User: The target is the sugar-specific transcriptional regulator TrmB from Nitrososphaeria.

Target sequence: MDENTELTLIKNRPLERIFRNNIARVIDFLIINQQFNFTTAEISKSSEIPLRTVQRIIPQLVQNKIVIENKYKGKMKNYELNRNSKLVEILRLYSIETVNVFIEEALDEKRTRALISNSKLARIHPSTTVN

Starting binder: SKEEKEKKKAVKKLKKKIKDFRKEVKKKRKKKQSKEERVKLNDKFFDLFIETKSVMVIYGLSEEEKSELIELMEELEKEMEKIGNVKLYYDYFN

Co-folded model of the target and the binder:
């Protein structure tokens, strides 16, 4: 499952690439998996974030009504994205636009590399650089 | 041309990836899927969505070429919905 040549554009999930913290990484995970409920242990395992860190983050997201805390059998609680929250809808749309921005950046980089290569040829042999 | 060859190769490879993943999802639907396995499928789907949009933009695909890829991705999304996975909101390909 290693697709190195075309995956460099998507190393990080969208919010994490922008905000570069574990809160963003948790929100990215929940957006992608928005129909499921998770314990903090499940979030920790799937997001590769230390459990103690997830346990600190999730209450903050519950307080801000981004995450819903549900009762679970026994003492365990589970959590899901609050799909009825306007903040969540805005975050989801922000995430989508972030993907668009990263793709446009990749296109711009490709165009810039082509211009630099052609400019170097133009300085040496102007008649051979028309592309 | 070289640019046209690179585009056609990338599109062909991507179509194969989409079709192969759709077959994987259909096969897995026939047996019980744990939440962990469904999470992994969502992760793969999101990666493929990003790759598809990237190919469309970076190689400047025609509307016909985009439409073919979008149709394949919509078919895949329908299979993902049957196993209860994340439904992508429309217009991600715009």
């Amino acid at each position: 499952m290693d697709e190195n040549t075309e995956l460099t554009l998507i190393k990080n999930r969208p919010l994490e690439r922008i905000f570069r913290n574990n809160i963003a990484r948790v929100i990215d995970f929940l957006i992608i998996n928005q129909q499921f409920n998770f314990t903090t242990a499940e979030i920790s395992k799937s997001s590769e974030i230390p459990l103690r860190t997830v346990q600190r983050i999730i209450p903050q997201l519950v307080q801000n009504k981004i995450v819903i805390e549900n009762k679970y059998k026994g003492k365990m609680k589970n959590y899901e994205l609050n799909r009825n929250s306007k903040l969540v809808e805005i975050l989801r749309l922000y995430s989508i636009e972030t993907v668009n921005v990263f793709i446009e950046e990749a296109l711009d980089e490709k165009r810039t590399r082509a211009l630099i290569s052609n400019s170097k040829l133009a300085r040496i042999h102007p008649s051979t650089t028309v592309n | 041309s070289k640019e046209e060859k690179e585009k056609k190769k990338a599109v062909k490879k991507l179509k194969k990836k989409i079709k192969d993943f759709r077959k994987e999802v259909k096969k897995k639907r026939k047996k019980k899927q744990s939440k962990e396995e469904r999470v992994k499928l969502n992760d793969k789907f999101f990666d493929l969505f990003i790759e598809t949009k990237s190919v469309m933009v970076i190689y400047g695909l025609s509307e016909e070429e985009k439409s073919e890829l979008i149709e394949l991705m919509e078919e895949l999304e329908k299979e993902m919905e049957k196993i209860g996975n994340v439904k992508l909101y429309y217009d991600y390909f715009n």

Expert: All structures and binding outcomes here are computed predictions, with no experiment behind them.

User: What do Lys35→Glu, Glu51→Gln and Tyr92→Arg do to the binder in the first trial?

Expert: They are predicted to weaken binding greatly, leaving no reliable pose. Lys35, on the binder's second helix, normally lies against target Phe36 and Phe38 and forms a salt bridge with target Glu42. Glutamate there would plausibly be repelled, though the loop residue Tyr92, which touches target Ile96, changes too.

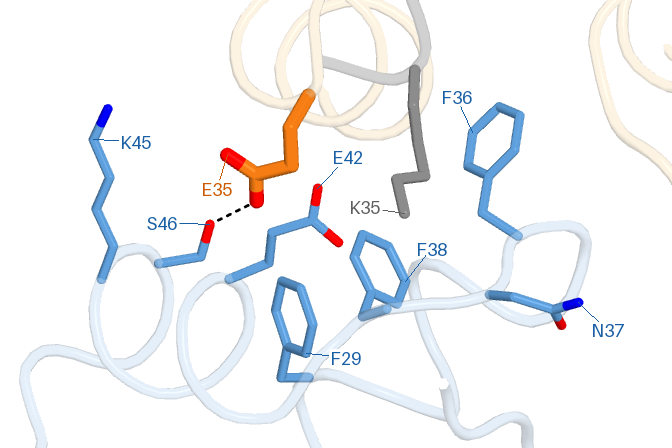
Lys35→Glu near target Phe36, Phe38 and Glu42, with the old side chain gray, the new one orange and target residues blue. The close-ups each come from a single predicted structure, whose polar contacts are dashed; the text follows the consensus of the predictions, so the two can differ.

User: What about Val39→Ala, Phe46→Leu and Ile58→Phe, all on the second helix?

Expert: This scores far below the start. Val39 touches target Phe29, Asn33, Phe36 and Phe38, whereas alanine reaches only Phe29, and Leu46 loses target Pro14. Phe58 trades target Lys110 for Ile103, Ala106 and Leu107, apparently too little to offset the thinner packing elsewhere.

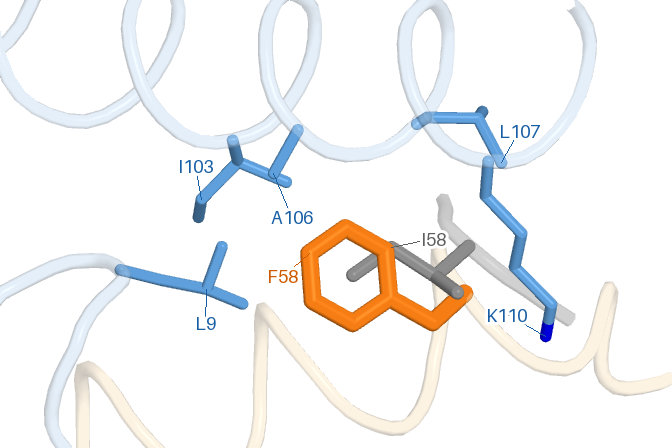
Ile58→Phe beside target Ile103, Ala106, Leu107 and Lys110.

User: And Lys35→Asn, Asp43→Glu and Asp47→Glu?

Expert: The predicted effect is negative. Asn35 keeps a hydrogen bond to the backbone of target Asn37 but loses lysine's salt bridge and aromatic neighbors. The pose shifts, and neither glutamate retains the salt bridge its aspartate makes with target Arg13, despite having the same charge.

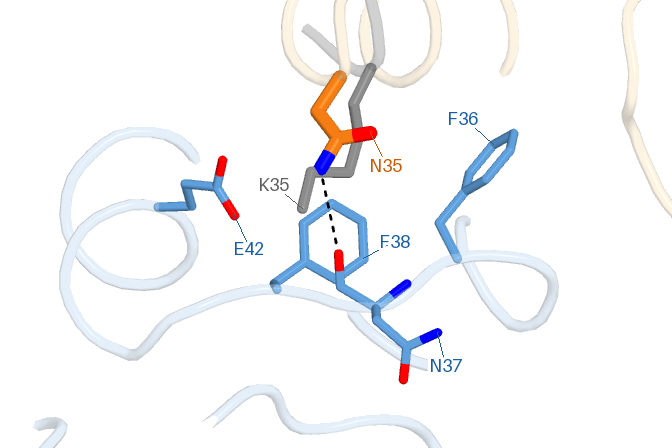
Lys35→Asn with target Phe36, Asn37, Phe38 and Glu42.

User: How do Phe46→Met, Lys53→Ile and Tyr89→Leu fare?

Expert: They make a much poorer predicted binder. In a shifted pose, Met46 keeps only Ile32 of the ring's target partners, and Ile53 cannot replace lysine's hydrogen bond to target Asn100. Loop position 89 makes no stable contact either way, so the helix changes are the likelier causes.

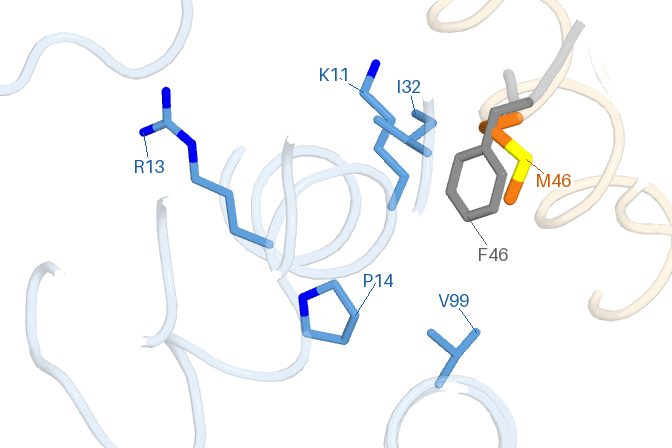
Phe46→Met near target Arg13, Pro14 and Ile32.

User: Suppose the changes are Asn42→Tyr, Lys44→Phe and Lys53→Leu.

Expert: The design falls far below the start, with no dependable pose predicted. Asn42 ordinarily hydrogen-bonds to target Asn33 and the backbone of Ile32, where a bulky ring may not fit. Leucine also removes the polar tip of Lys53, while Lys44 has no lasting contact to lose.

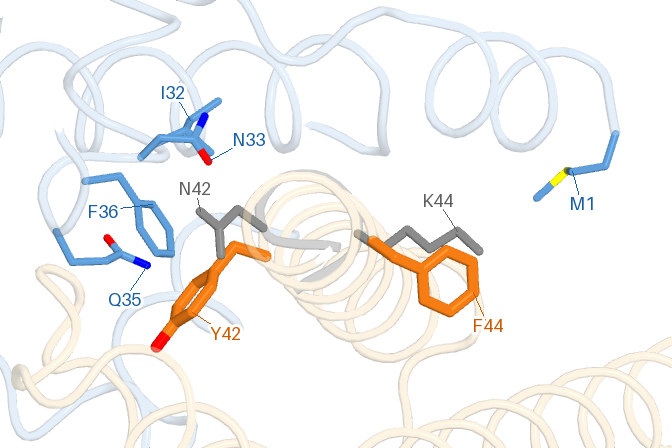
Asn42→Tyr and Lys44→Phe, shown with target Ile32, Asn33, Gln35 and Phe36.

User: What happens with Asp43→Gln, Ile50→Val and Lys87→Gln?

Expert: They are predicted to strengthen binding, and this becomes the running best. The pose shifts away from the salt bridges with target Arg13. Gln43 instead lies against target Lys11 and Ile32 and hydrogen-bonds to the Asn12 backbone, while the smaller Val50 keeps target Val99 and exchanges Ile10 for Asn12. Gln87, in the loop, only grazes the target. A closer fit to the target's N-terminal loop may explain the gain, but no single change can be credited.

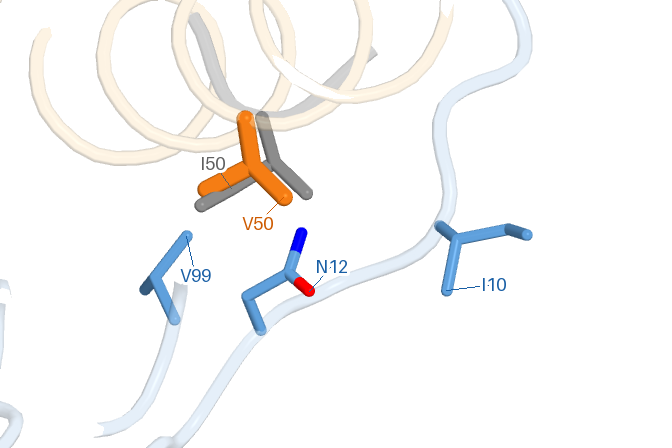
Ile50→Val among target Ile10, Asn12 and Val99.

User: On that new background, what do Lys35→Val, Ser54→Phe and Val57→Trp do?

Expert: The predicted effect is strongly negative. Val35 retains only target Phe38, with neither salt bridge nor hydrogen bond. Phe54 touches target Ile103 just as serine does, and Trp57 adds Asn100 and Glu104. However, the pose moves and Gln43 loses its packing, so the added bulk may displace the helix.

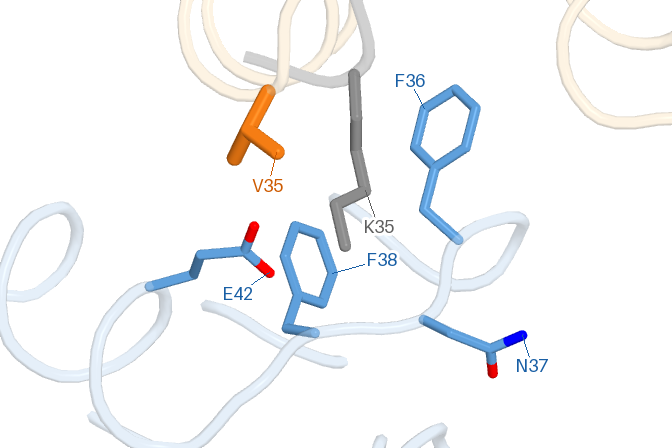
Lys35→Val beside target Phe36, Asn37, Phe38 and Glu42.

User: How about Leu48→Met, with Asn85→Asp and Val86→Leu in the loop?

Expert: That scores below the running best. The two loop positions only brush target Gln35, before and after. Met48 gives up leucine's contact with target Leu9, as do binder Lys44 and Asp47, suggesting a looser hold on the target's N-terminal loop.

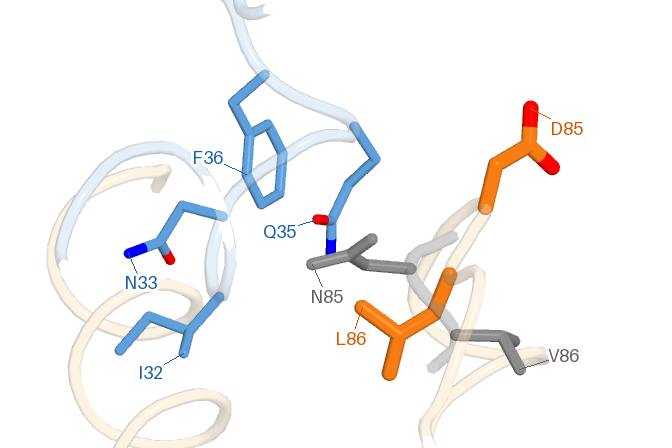
Asn85→Asp and Val86→Leu near target Gln35 and Phe36.

User: And Phe21→Thr, Leu48→Ala and Lys53→Arg?

Expert: The result is a poorer predicted binder. Arg53 preserves the hydrogen bond to target Asn100. But Phe21, on the first helix, and Leu48 cover target Leu7 and Leu9 respectively, and their smaller replacements reach neither. Lost hydrophobic contact is a reasonable explanation.

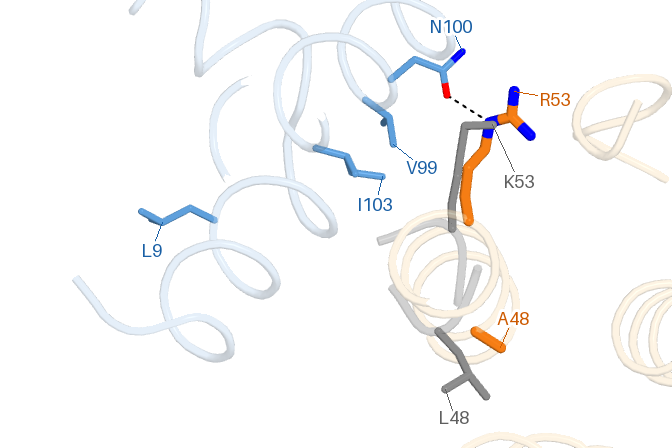
Lys53→Arg and Leu48→Ala, with target Leu9, Asn100 and Ile103.

User: What comes of Phe21→Tyr, Glu36→Lys and Phe46→Trp?

Expert: Binding is predicted to weaken. Trp46 keeps phenylalanine's partners, adds target Ile96 and Val99, and hydrogen-bonds to the Asn12 backbone. Yet Tyr21 loses target Leu7, and reversing the charge of binder Glu36 removes its salt bridge with target Lys45. Those losses could mask any benefit from tryptophan.

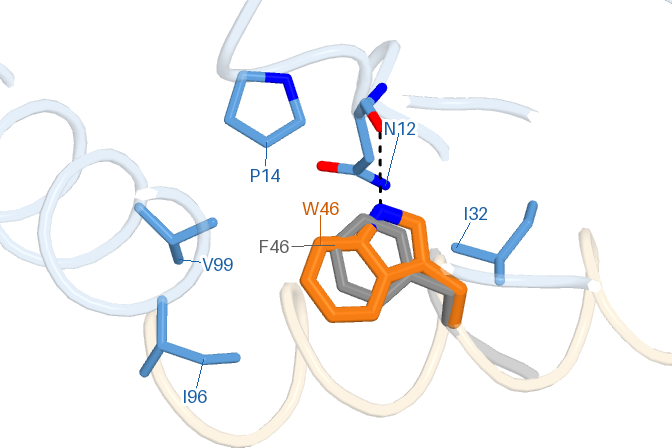
Phe46→Trp amid target Asn12, Pro14, Ile32, Ile96 and Val99.

User: What about Val39→Ser, Ser54→Leu and Gly84→Asn?

Expert: This trial scores below the running best. Small, polar Ser39 hardly meets the aromatic patch that valine fills, echoing the reduced packing with alanine. Leu54 still touches only target Ile103, and the loop's new contact between Asn84 and target Phe36 seems not to compensate.

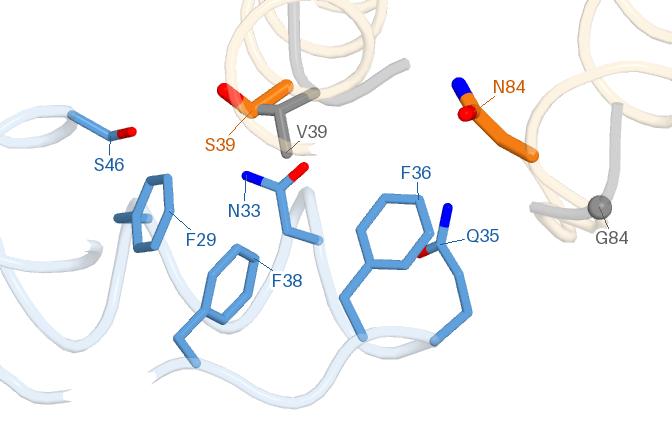
Val39→Ser and Gly84→Asn by target Phe29, Asn33, Phe36 and Phe38.

User: And if the changes are Lys35→Tyr, Arg38→Gly and Val39→Leu?

Expert: The predicted effect is negative. Leu39 keeps all of valine's partners, and Tyr35 stays against target Phe36 and Phe38, though a hydrogen bond replaces the salt bridge to Glu42. Gly38 nearly abandons target Phe36, and glycine also tends to destabilize helices.

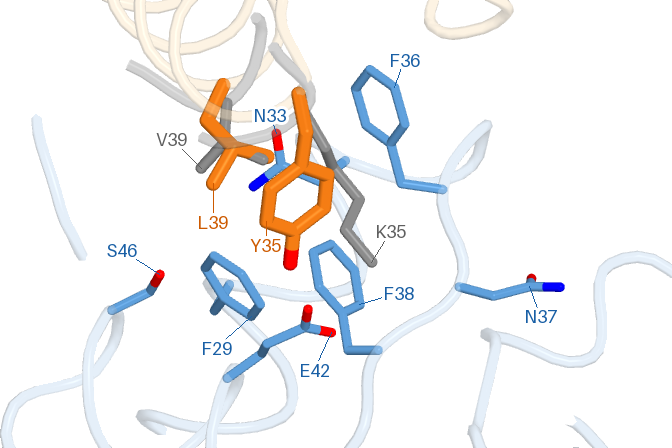
Val39→Leu and Lys35→Tyr with target Phe29, Phe36, Phe38 and Glu42.

User: How do Phe46→Leu, Val50→Ile and Tyr89→Phe compare?

Expert: They give a poorer predicted binder. Leu46 holds target Ile32 but loses Asn12 and Pro14, again suggesting that a ring spans this site better. Restoring Ile50 swaps target Asn12 for Lys11, and position 89 moves from target Ile96 to Ile32.

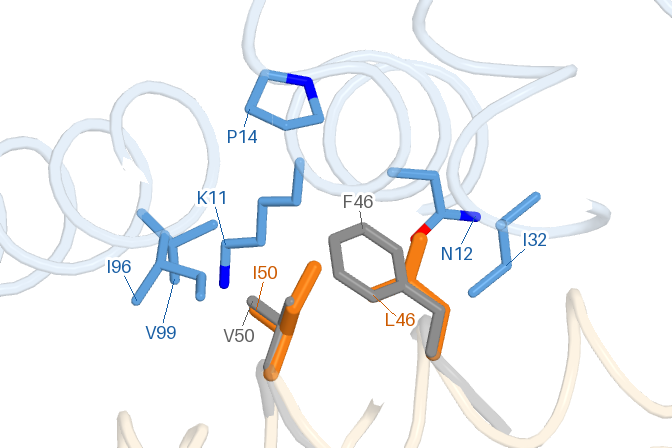
Phe46→Leu and Val50→Ile near target Lys11, Asn12, Pro14, Ile32 and Val99.

User: What do Asn42→Lys, Phe49→Trp and Tyr92→Phe do?

Expert: They are predicted to weaken binding sharply. Lys42 still bonds to the backbone of target Ile32 but not to Asn33, so it only partly replaces the amide. Trp49 largely loses phenylalanine's contact with target Ile96. Phe92 keeps Ile96 but loses target Leu93 and the hydrogen bond to target Arg92.

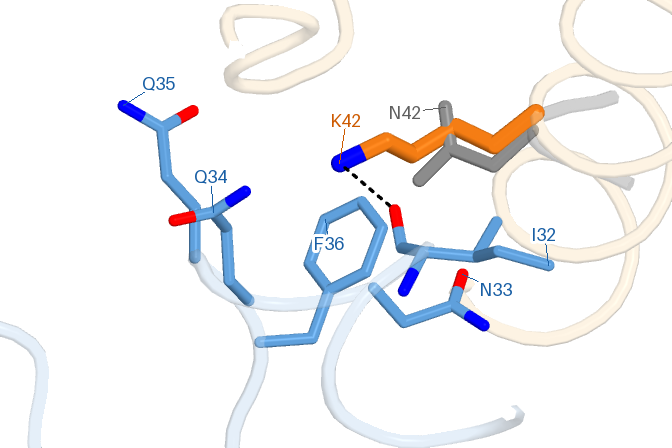
Asn42→Lys beside target Ile32, Asn33 and Phe36.

User: What is the outcome of Arg38→Met, Glu51→Tyr and Tyr92→His?

Expert: This is a better predicted binder, and it becomes the running best. Met38 preserves the contact with target Phe36, and Tyr51 rests on target Leu9, which glutamate scarcely reaches. Less charged side chains may suit these hydrophobic partners, though neither change is tested alone. His92 keeps only target Ile96, so its contacts do not explain the gain.

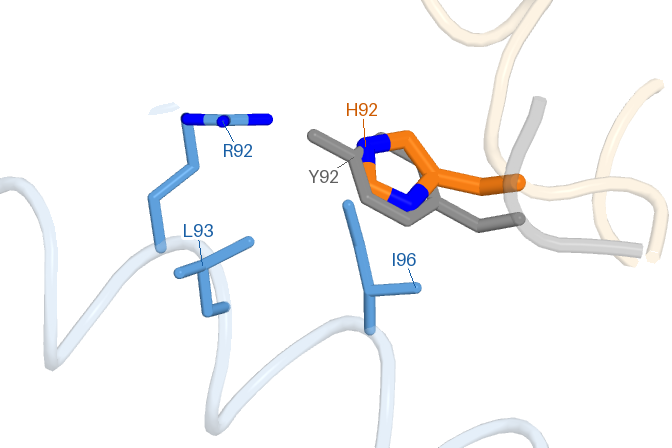
Tyr92→His with target Arg92, Leu93 and Ile96.

User: From there, what about Lys13→Glu, Glu36→Lys and Asn42→Val?

Expert: The design scores far below the running best. Position 13, on the first helix, stays clear of the target, but Lys36 again forfeits the salt bridge to target Lys45. Val42 touches target Ile32 and Phe36, yet its side chain cannot form asparagine's hydrogen bonds to Ile32, Asn33 and Gln35. Neighboring binder Gln43 loses its contacts too.

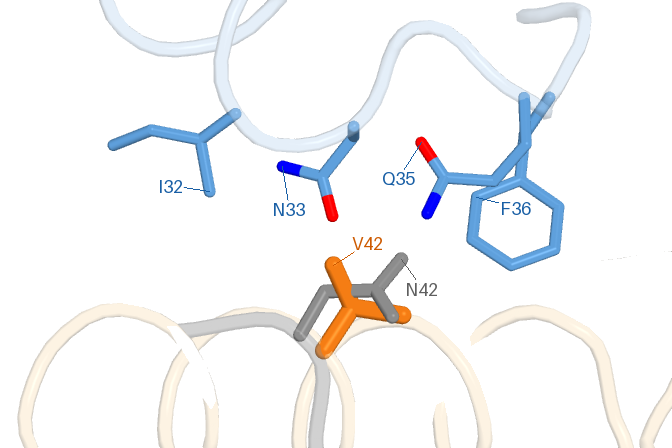
Asn42→Val among target Ile32, Asn33, Gln35 and Phe36.

User: And Tyr51→Asp, Ile58→Leu and Tyr89→Phe?

Expert: The predicted effect is negative. Asp51 gains a salt bridge with target Lys11 but leaves Leu9, and binder Asp47 loses target Leu9 and Ile10. Leu58 stays against target Leu107, and Phe89 picks up target Ile96. Covering Leu9 may be worth more than the new charge pair.

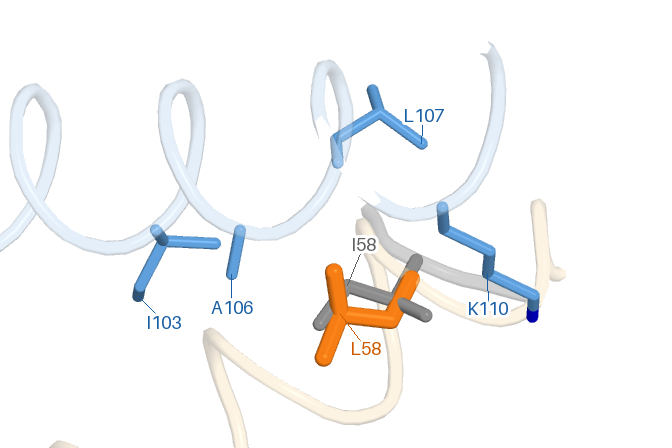
Ile58→Leu beside target Ala106, Leu107 and Lys110.

User: Which design is best overall?

Expert: It is the one carrying Arg38→Met, Asp43→Gln, Ile50→Val, Glu51→Tyr, Lys87→Gln and Tyr92→His. It is a far better predicted binder than the start, with a confidently modelled interface.

Final sequence: SKEEKEKKKAVKKLKKKIKDFRKEVKKKRKKKQSKEEMVKLNQKFFDLFVYTKSVMVIYGLSEEEKSELIELMEELEKEMEKIGNVQLYYDHFN

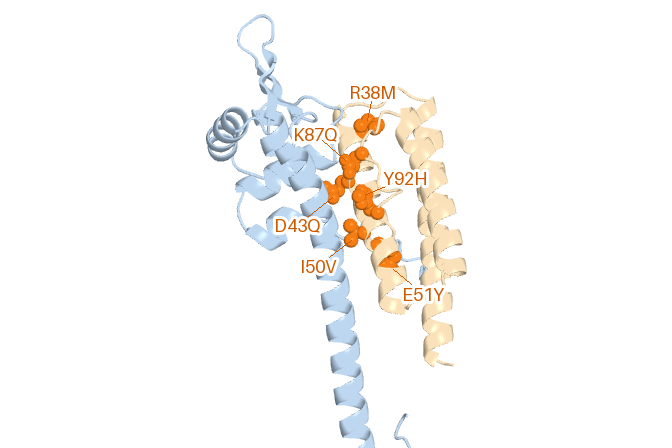
The final complex, with the target pale blue, the binder pale orange and side chains that differ from the start as orange spheres.

User: What does this target want from a binder?

Expert: The predictions favor an interface carried by the second helix, although grouped changes make each position's role an inference. At the target's aromatic patch of Phe29, Phe36 and Phe38, they favor hydrophobic binder residues such as Met38 and Val39, flanked by Lys35 and Glu36 pairing with target Glu42 and Lys45. In the middle, they favor the binder's amides Asn42 and Gln43 for hydrogen bonding, the ring of Phe46 across target Asn12, Pro14 and Ile32, and a compact Val50. Binder Leu48 and Tyr51 cover target Leu9, and binder Lys53 supplies a donor for target Asn100.

Designs fare worse in the predictions when they replace Lys35 or Asn42, reverse the charge of Glu36, shrink Val39, remove the ring at 46 or uncover target Leu9. Extra bulk at binder positions 54, 57 and 58 does not rescue those losses.